Shaping a minibinder against a putative URI domain endonuclease

A phenylalanine sits on a helix of our target, a putative endonuclease containing a URI domain, in a hydrophobic patch bordered by lysines, an arginine and a glutamate. We follow a helical minibinder of 77 residues directed at this patch. All structures and binding effects here come from computation, and none has been measured.

Target sequence: MKFTILSSMHYLYIIYSEKLNRYYIGETPDLRIRLDQHNQHYFKKSFTKAANDWKFSLTYQCDNKTQALFLEKFIKRMKSKVFIEKIIGNPHILSEILKKM

Starting binder: DDEEEYEIIEAIFRAYALELAGEKQAKKMLKLFEKNFKEILEAYREDPNLSDEALFWKIMRIVAVEFVNLPDEDEDE

In silico complex, binder last:
Amino acid sequence: MKFTILSSMHYLYIIYSEKLNRYYIGETPDLRIRLDQHNQHYFKKSFTKAANDWKFSLTYQCDNKTQALFLEKFIKRMKSKVFIEKIIGNPHILSEILKKM
Amino acid sequence: DDEEEYEIIEAIFRAYALELAGEKQAKKMLKLFEKNFKEILEAYREDPNLSDEALFWKIMRIVAVEFVNLPDEDEDE
Repeated sequence: MKFTILSSMHYLYIIYSEKLNRYYIGETPDLRIRLDQHNQHYFKKSFTKAANDWKFSLTYQCDNKTQALFLEKFIKRMKSKVFIEKIIGNPHILSEILKKM
Repeated sequence: DDEEEYEIIEAIFRAYALELAGEKQAKKMLKLFEKNFKEILEAYREDPNLSDEALFWKIMRIVAVEFVNLPDEDEDE
């Protein structure tokens, strides 16, 4: 019974477009579907519709959706390409942000 | 003395905040640092041998919820 509600894997992801020279940060339960949605312009209000060459720069598996959402908000709130690039090079930073609160 | 500890801890926090996020976001992070200093000081004293980077993340975890909930498109103050 309890098992049916908890093991939904969720991912924080960072994608990059060489065309735009820009990163996008999001979360999703399904990395493949989400990447395809960006590249096929499913999200009409997102700047990601301006390119079709999005590729993952980082994927990070979280224990649940709450963790993935928190990381997404944190990274977006930092508003820093320097920080994004540090995370890509040192993904353990994400575990430091989530460390037992 | 809390004032001396405040200055030392703040200098470490400010340096990392500037490097990671730049001046505008670091300013907002420092306001949260000041608001939460009592809890930050207690956390610092629990682990006085932390590296500067580890201390930065310990402090950021204390203020992280407030930080992510700050308004997204703030004008300058």

The binder's third helix lays Trp57, Met60, Ala64, Val65, Phe67 and Val68 across target Phe70, Phe74 and their neighbours. Each mutant is built on and compared with the best design so far, which we call the working design. Mutations are always in the binder, and target residues are marked as such.

We begin with serine in place of Gln25, and the prediction is greatly reduced binding. From the second helix, glutamine hydrogen bonds to target Arg77. The shorter serine bonds to that residue's backbone and touches target Met78, while binder Arg61 loses its bond to the backbone of target Glu96. Glutamine's reach may matter, though these exchanges hardly explain so large a loss.

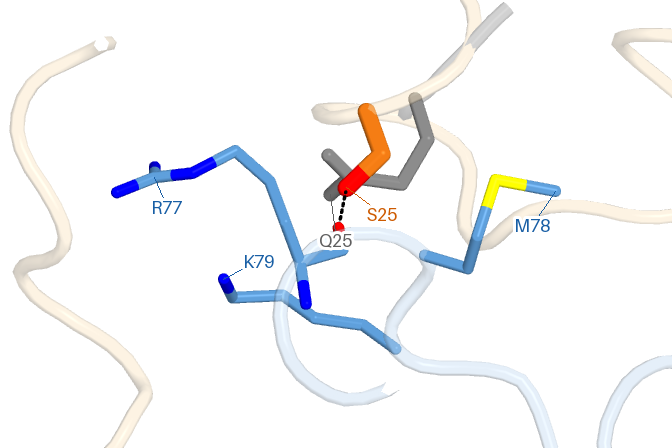
Serine (orange) in place of Gln25 (gray), with target Arg77, Met78 and Lys79 in blue. Throughout, dashed lines are the polar contacts of just the one model drawn; the discussion ignores those that don't recur across predictions.

The mutant with methionine in place of Glu19 and glutamate in place of Phe67 shows a large loss in computed affinity. Glu19 only grazes the target, whereas Phe67 rests against target Phe74, Arg77 and Met78. The mutant cannot be placed reliably, so its contacts are unknown. Burying a carboxylate at position 67 is a plausible cost, but neither mutation is tested alone.

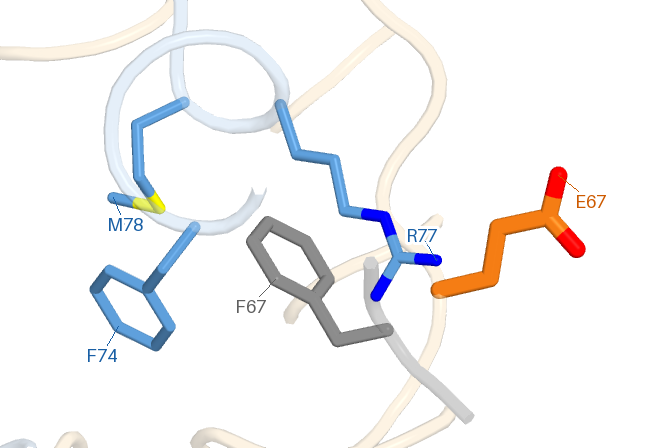
Glutamate in place of Phe67, with target Phe74, Arg77 and Met78.

Once lysine stands in place of Arg61, the modelled interaction is severely undermined. In the third helix, arginine forms a salt bridge with target Glu96 and bonds to its backbone, but lies near the like charge of target Lys99. Lysine keeps the bridge and loses the hydrogen bond. It may retain the cost of positive charge with less to compensate.

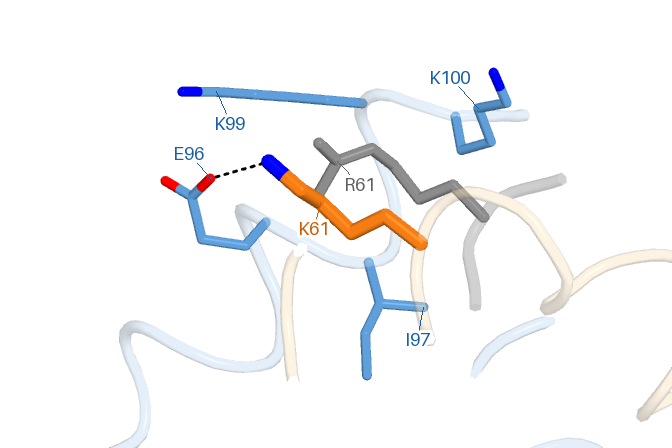
Lysine in place of Arg61, with target Glu96, Lys99 and Lys100.

Built into the working design, leucine in place of Trp57 loosens predicted binding. The broad indole spans target Phe74, Phe83, Ile93, Glu96 and Ile97, of which leucine reaches only Ile93. Leucine is hydrophobic too, but apparently too small to cover this surface.

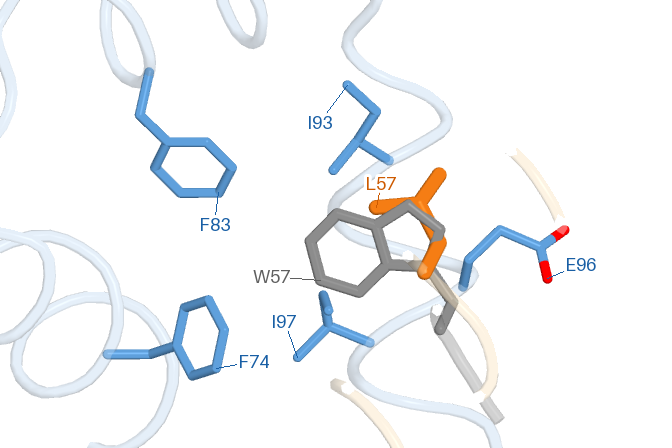
Leucine in place of Trp57, with target Phe74, Phe83 and Ile93.

Against the same baseline, tyrosines in place of Leu20 and Leu70 sharply lower expected affinity. In the first helix, Tyr20 keeps the backbone bond to target Ser80 but gives up leucine's contact with target Phe83. Tyr70, in a loop, gains a backbone bond to target Arg77 as binder Phe67 loses its own. Either bulky ring might disturb the fit.

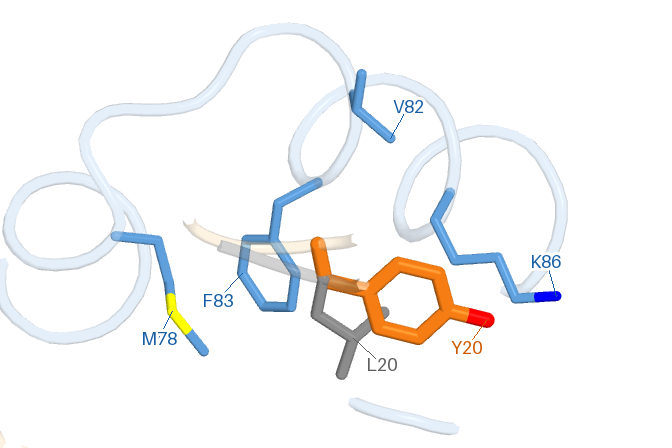
Tyrosine in place of Leu20, with target Met78, Phe83 and Lys86.

Next come glutamine in place of Met29 and lysine in place of Asp72, and the prediction is reduced binding. Position 29 only brushes target Met78, before and after. Asp72 lies loosely beside target Arg77 and Lys79, and its replacement still skirts the arginine. Reversing the charge near these basic residues is probably unfavorable, although the glutamine may contribute.

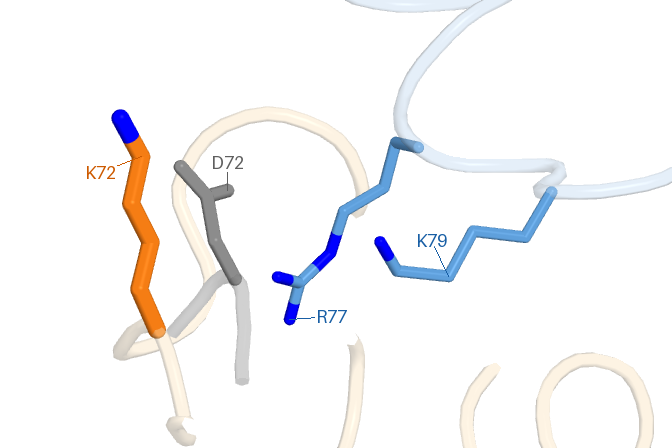
Lysine in place of Asp72, with target Arg77 and Lys79.

The mutant with glutamate in place of Gln25 and aspartate in place of Pro71 loses computed affinity. Glutamine's hydrogen bond to target Arg77 becomes a salt bridge, while the loop loses proline's glancing contact with that arginine. Binder Arg61 also drops its bond to the backbone of target Glu96. A new charge pair does not guarantee a net gain.

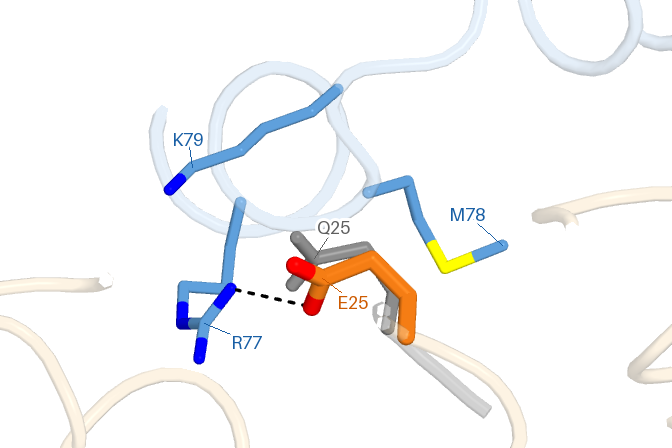
Glutamate in place of Gln25, with target Arg77, Met78 and Lys79.

Once isoleucine is in place of Val68, the modelled interaction is essentially preserved. Both side chains branch at the beta carbon, and both lie against target Phe70, Lys73 and Phe74. The extra carbon seems to fit without adding anything, and the working design keeps valine.

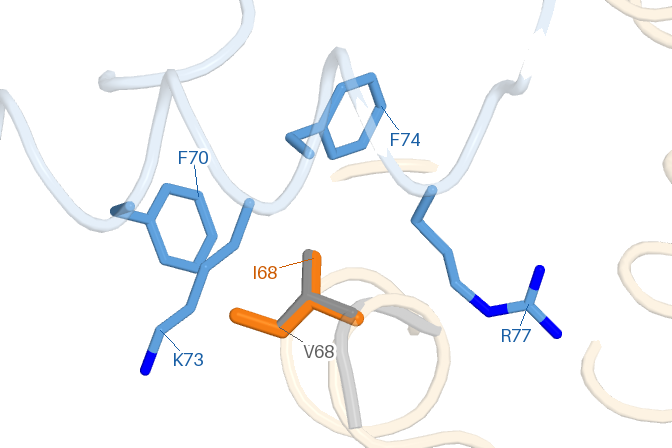
Isoleucine in place of Val68, with target Phe70, Lys73 and Phe74.

Introduced into the working design, serine in place of Arg61 tightens predicted binding. Serine gives up the salt bridge and hydrogen bond to target Glu96 and only skims the surface, while binder Gln25 gains a bond to the backbone of target Arg77. Unlike lysine, serine removes positive charge near target Lys99 and Lys100, and that relief may outweigh the lost contacts. We carry Ser61 forward.

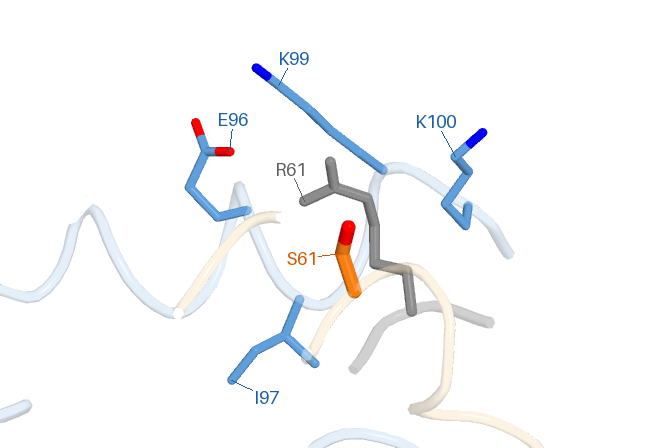
Serine in place of Arg61, with target Glu96, Lys99 and Lys100.

With this new baseline, aspartate in place of Leu20 lowers expected affinity. It keeps the backbone bond to target Ser80 and adds a salt bridge to target Lys86, but binder Glu53 loses its own bridge to that lysine. The mutant seems merely to trade charge partners while surrendering hydrophobic surface.

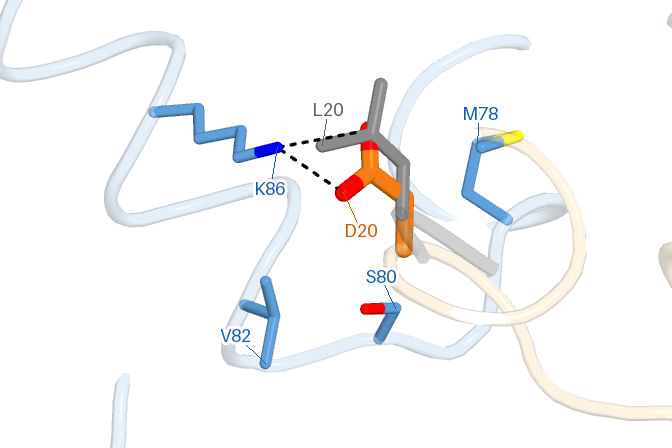
Aspartate in place of Leu20, with target Met78, Ser80 and Lys86.

Consider leucine in place of Gln25 with glycine in place of Val68. The prediction is much weaker binding. Leu25 exchanges the bond to the backbone of target Arg77 for contact with target Met78. Gly68 bonds to that arginine through its backbone but abandons valine's packing against target Phe70, Lys73 and Phe74. Lost packing and glycine's poor helix propensity are likely costs, though we cannot separate them from the effect of Leu25.

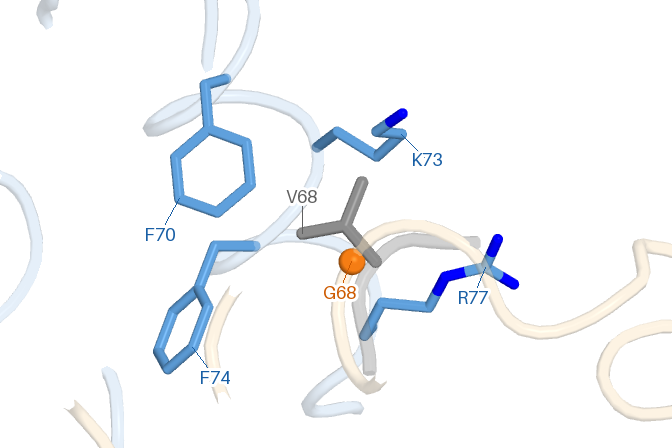
Glycine in place of Val68, with target Phe70, Lys73 and Phe74.

The mutant with lysine in place of Glu75 shows about the same computed affinity. Neither side chain holds a lasting contact with the target, which probably explains why this position in the tail tolerates a charge reversal. The working design keeps glutamate.

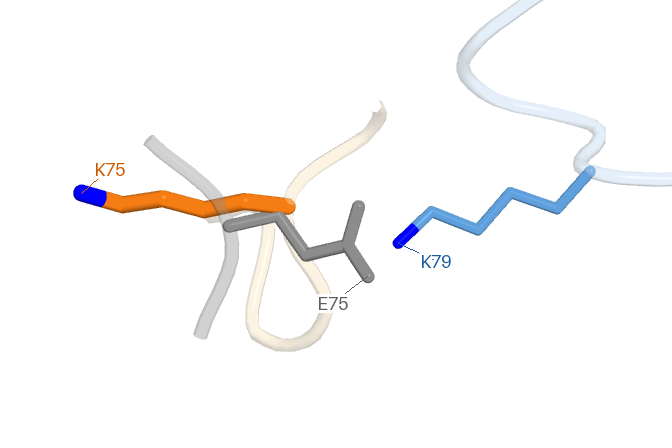
Lysine in place of Glu75, with target Lys79.

Once leucine is in place of Ala64, the modelled interaction is badly undermined. Alanine's methyl group sits against target Phe70 and Phe74. Leucine touches both and reaches target Ile97, while binder Gln25 loses its bond to the backbone of target Arg77. The larger side chain may wedge apart surfaces that already meet closely.

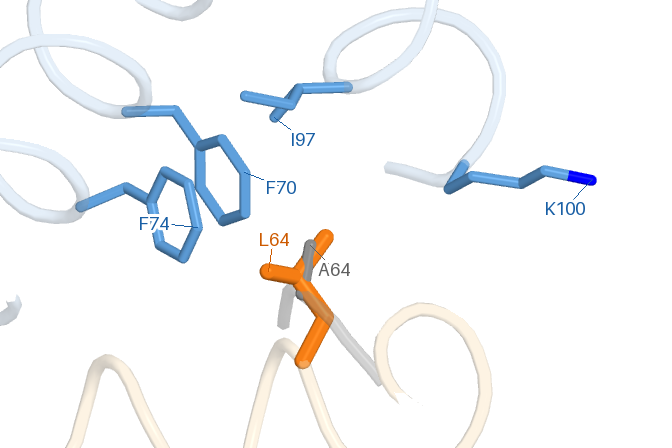
Leucine in place of Ala64, with target Phe70, Phe74 and Ile97.

Built into the working design, methionine in place of Phe67 roughly preserves predicted binding. Of the ring's target partners, Phe74, Arg77 and Met78, methionine keeps only the last. Binder Met29 and Met60 now also meet target Met78, so neighbouring side chains may compensate. Phenylalanine stays.

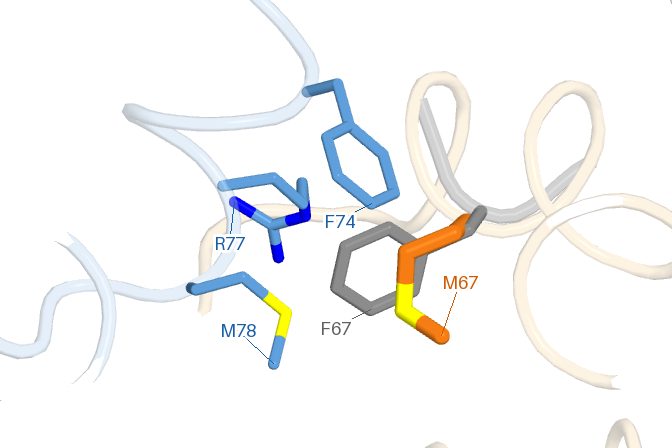
Methionine in place of Phe67, with target Phe74, Arg77 and Met78.

Relative to the working design, glutamate in place of Ala43 with leucine in place of Met60 raises expected affinity. Ala43, in the second helix, has no stable partner, whereas glutamate forms a salt bridge with target Lys100. Leucine keeps methionine's contact with target Phe74, and binder Met29, Trp57 and Ile62 gain packing against target Met78, Lys86 and Lys100, respectively. The charge pair, the less flexible leucine or both could be responsible. Both mutations join Ser61 in the working design.

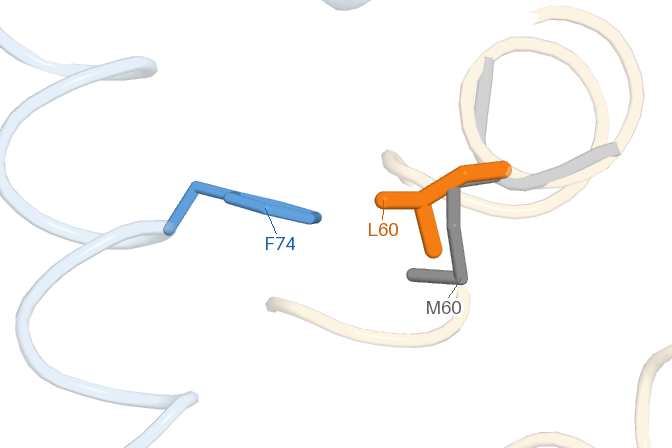
Leucine in place of Met60, with target Phe74.

Now take methionine in place of Leu30 and tryptophan in place of Phe67. The prediction is little change in binding. Position 30 has no settled target contact in either form. Tryptophan retains phenylalanine's packing and adds a hydrogen bond to the backbone of target Phe74, while binder Ala21 and Ile62 lose contacts. Gains and losses may cancel, and neither mutation is kept.

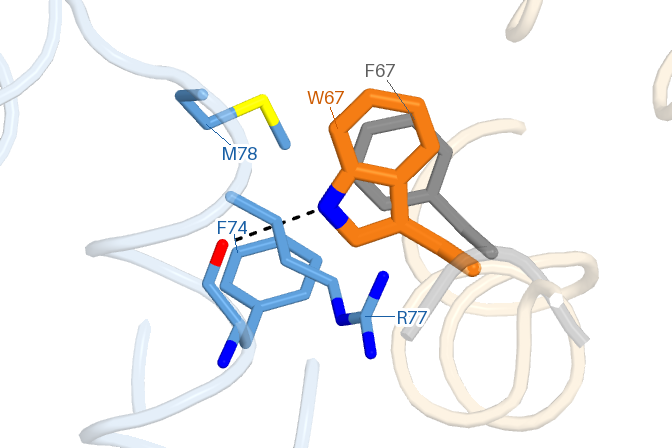
Tryptophan in place of Phe67, with target Phe74, Arg77 and Met78.

The mutant with glycine in place of Leu60 and tryptophan in place of Pro71 suffers a large loss in computed affinity. Beforehand, Leu60 rests on target Phe74 and Pro71 grazes target Arg77. Afterwards, no dependable binding arrangement emerges. Glycine could leave a cavity and weaken the helix, but the loop mutation may also do harm.

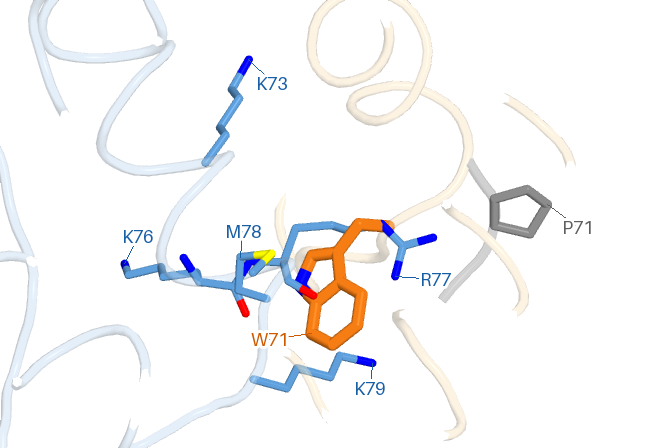
Tryptophan in place of Pro71, laid onto the earlier design's pose, with target Lys73, Lys76 and Arg77.

Once leucine is in place of Val68 and tryptophan in place of Pro71, the modelled interaction is greatly undermined. Leucine keeps target Phe70 and Lys73 but trades target Phe74 for Arg77. Trp71 finds no lasting partner, and binder Leu70 loses its backbone bond to target Arg77. Trp71 is shared with the previous mutant, which makes it suspect without isolating its effect.

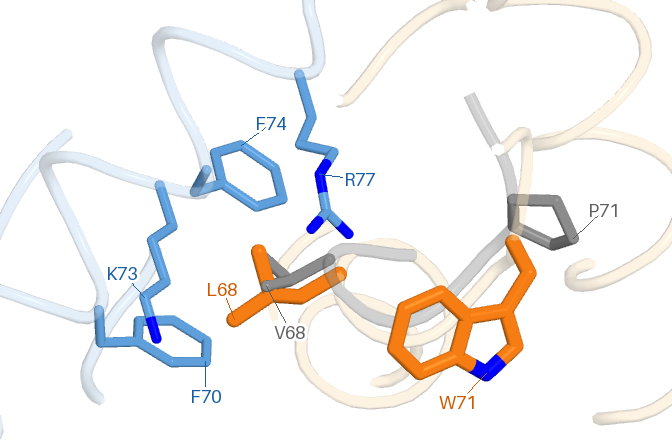
Leucine in place of Val68 and tryptophan in place of Pro71, with target Phe70, Lys73, Phe74 and Arg77.

With the working design as the baseline, isoleucine in place of Ala64 steeply lowers expected affinity. It meets target Phe70 and Phe74 as alanine does, but binder Glu43 and Ile62 lose their hold on target Lys100. As with leucine here, extra bulk probably shifts the binder at the expense of contacts elsewhere.

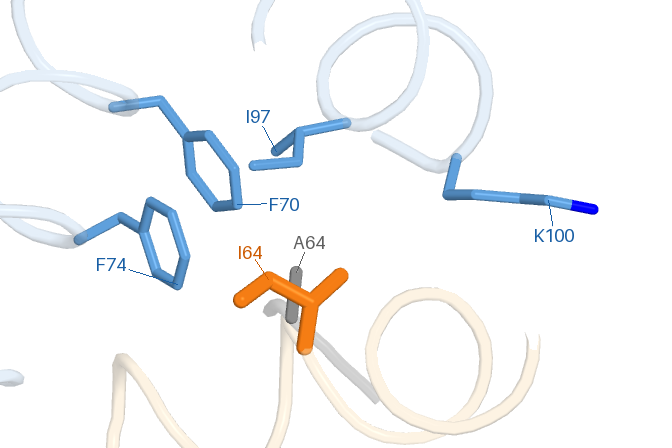
Isoleucine in place of Ala64, with target Phe70, Phe74 and Lys100.

The best design overall has glutamate in place of Ala43, leucine in place of Met60 and serine in place of Arg61. It is predicted to bind better than the starting design, and its interface is modelled with confidence.

Final binder: DDEEEYEIIEAIFRAYALELAGEKQAKKMLKLFEKNFKEILEEYREDPNLSDEALFWKILSIVAVEFVNLPDEDEDE

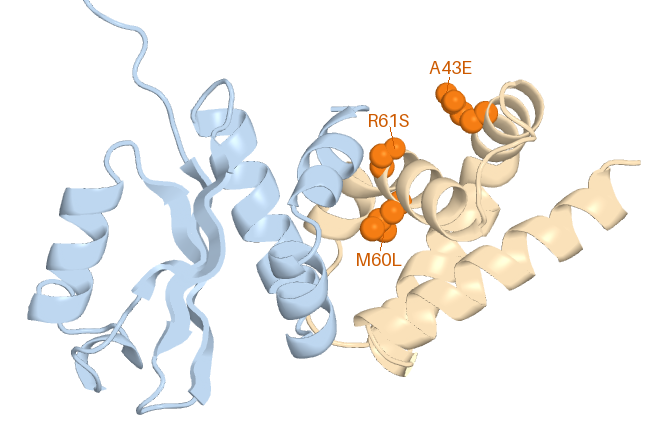
The whole final complex, with the target pale blue, the binder pale orange and the side chains that differ from the start as orange spheres.

What does this target want from a binder? The predictions favor a closely fitted hydrophobic helix face over target Phe70, Phe74, Met78 and Phe83. On the binder, that means a broad tryptophan at 57, leucine or methionine at 60, a small alanine at 64, and valine or isoleucine at 68. Position 67 accepts several large hydrophobic side chains, namely phenylalanine, methionine and tryptophan. Around this core, Leu20 and Gln25 fare better than any mutant that replaces them.

At the basic rim, the predictions favor a small neutral residue at 61 and are consistent with acidic residues at 43, 53 and 72, which pair with target Lys100, Lys86 and Arg77, respectively. They argue against bulk at 64, positive charge at 61, and a salt bridge bought at the price of an existing one. Less certainly, because the evidence comes from paired mutations, they also discourage glycine or charge in the hydrophobic face and replacement of Pro71.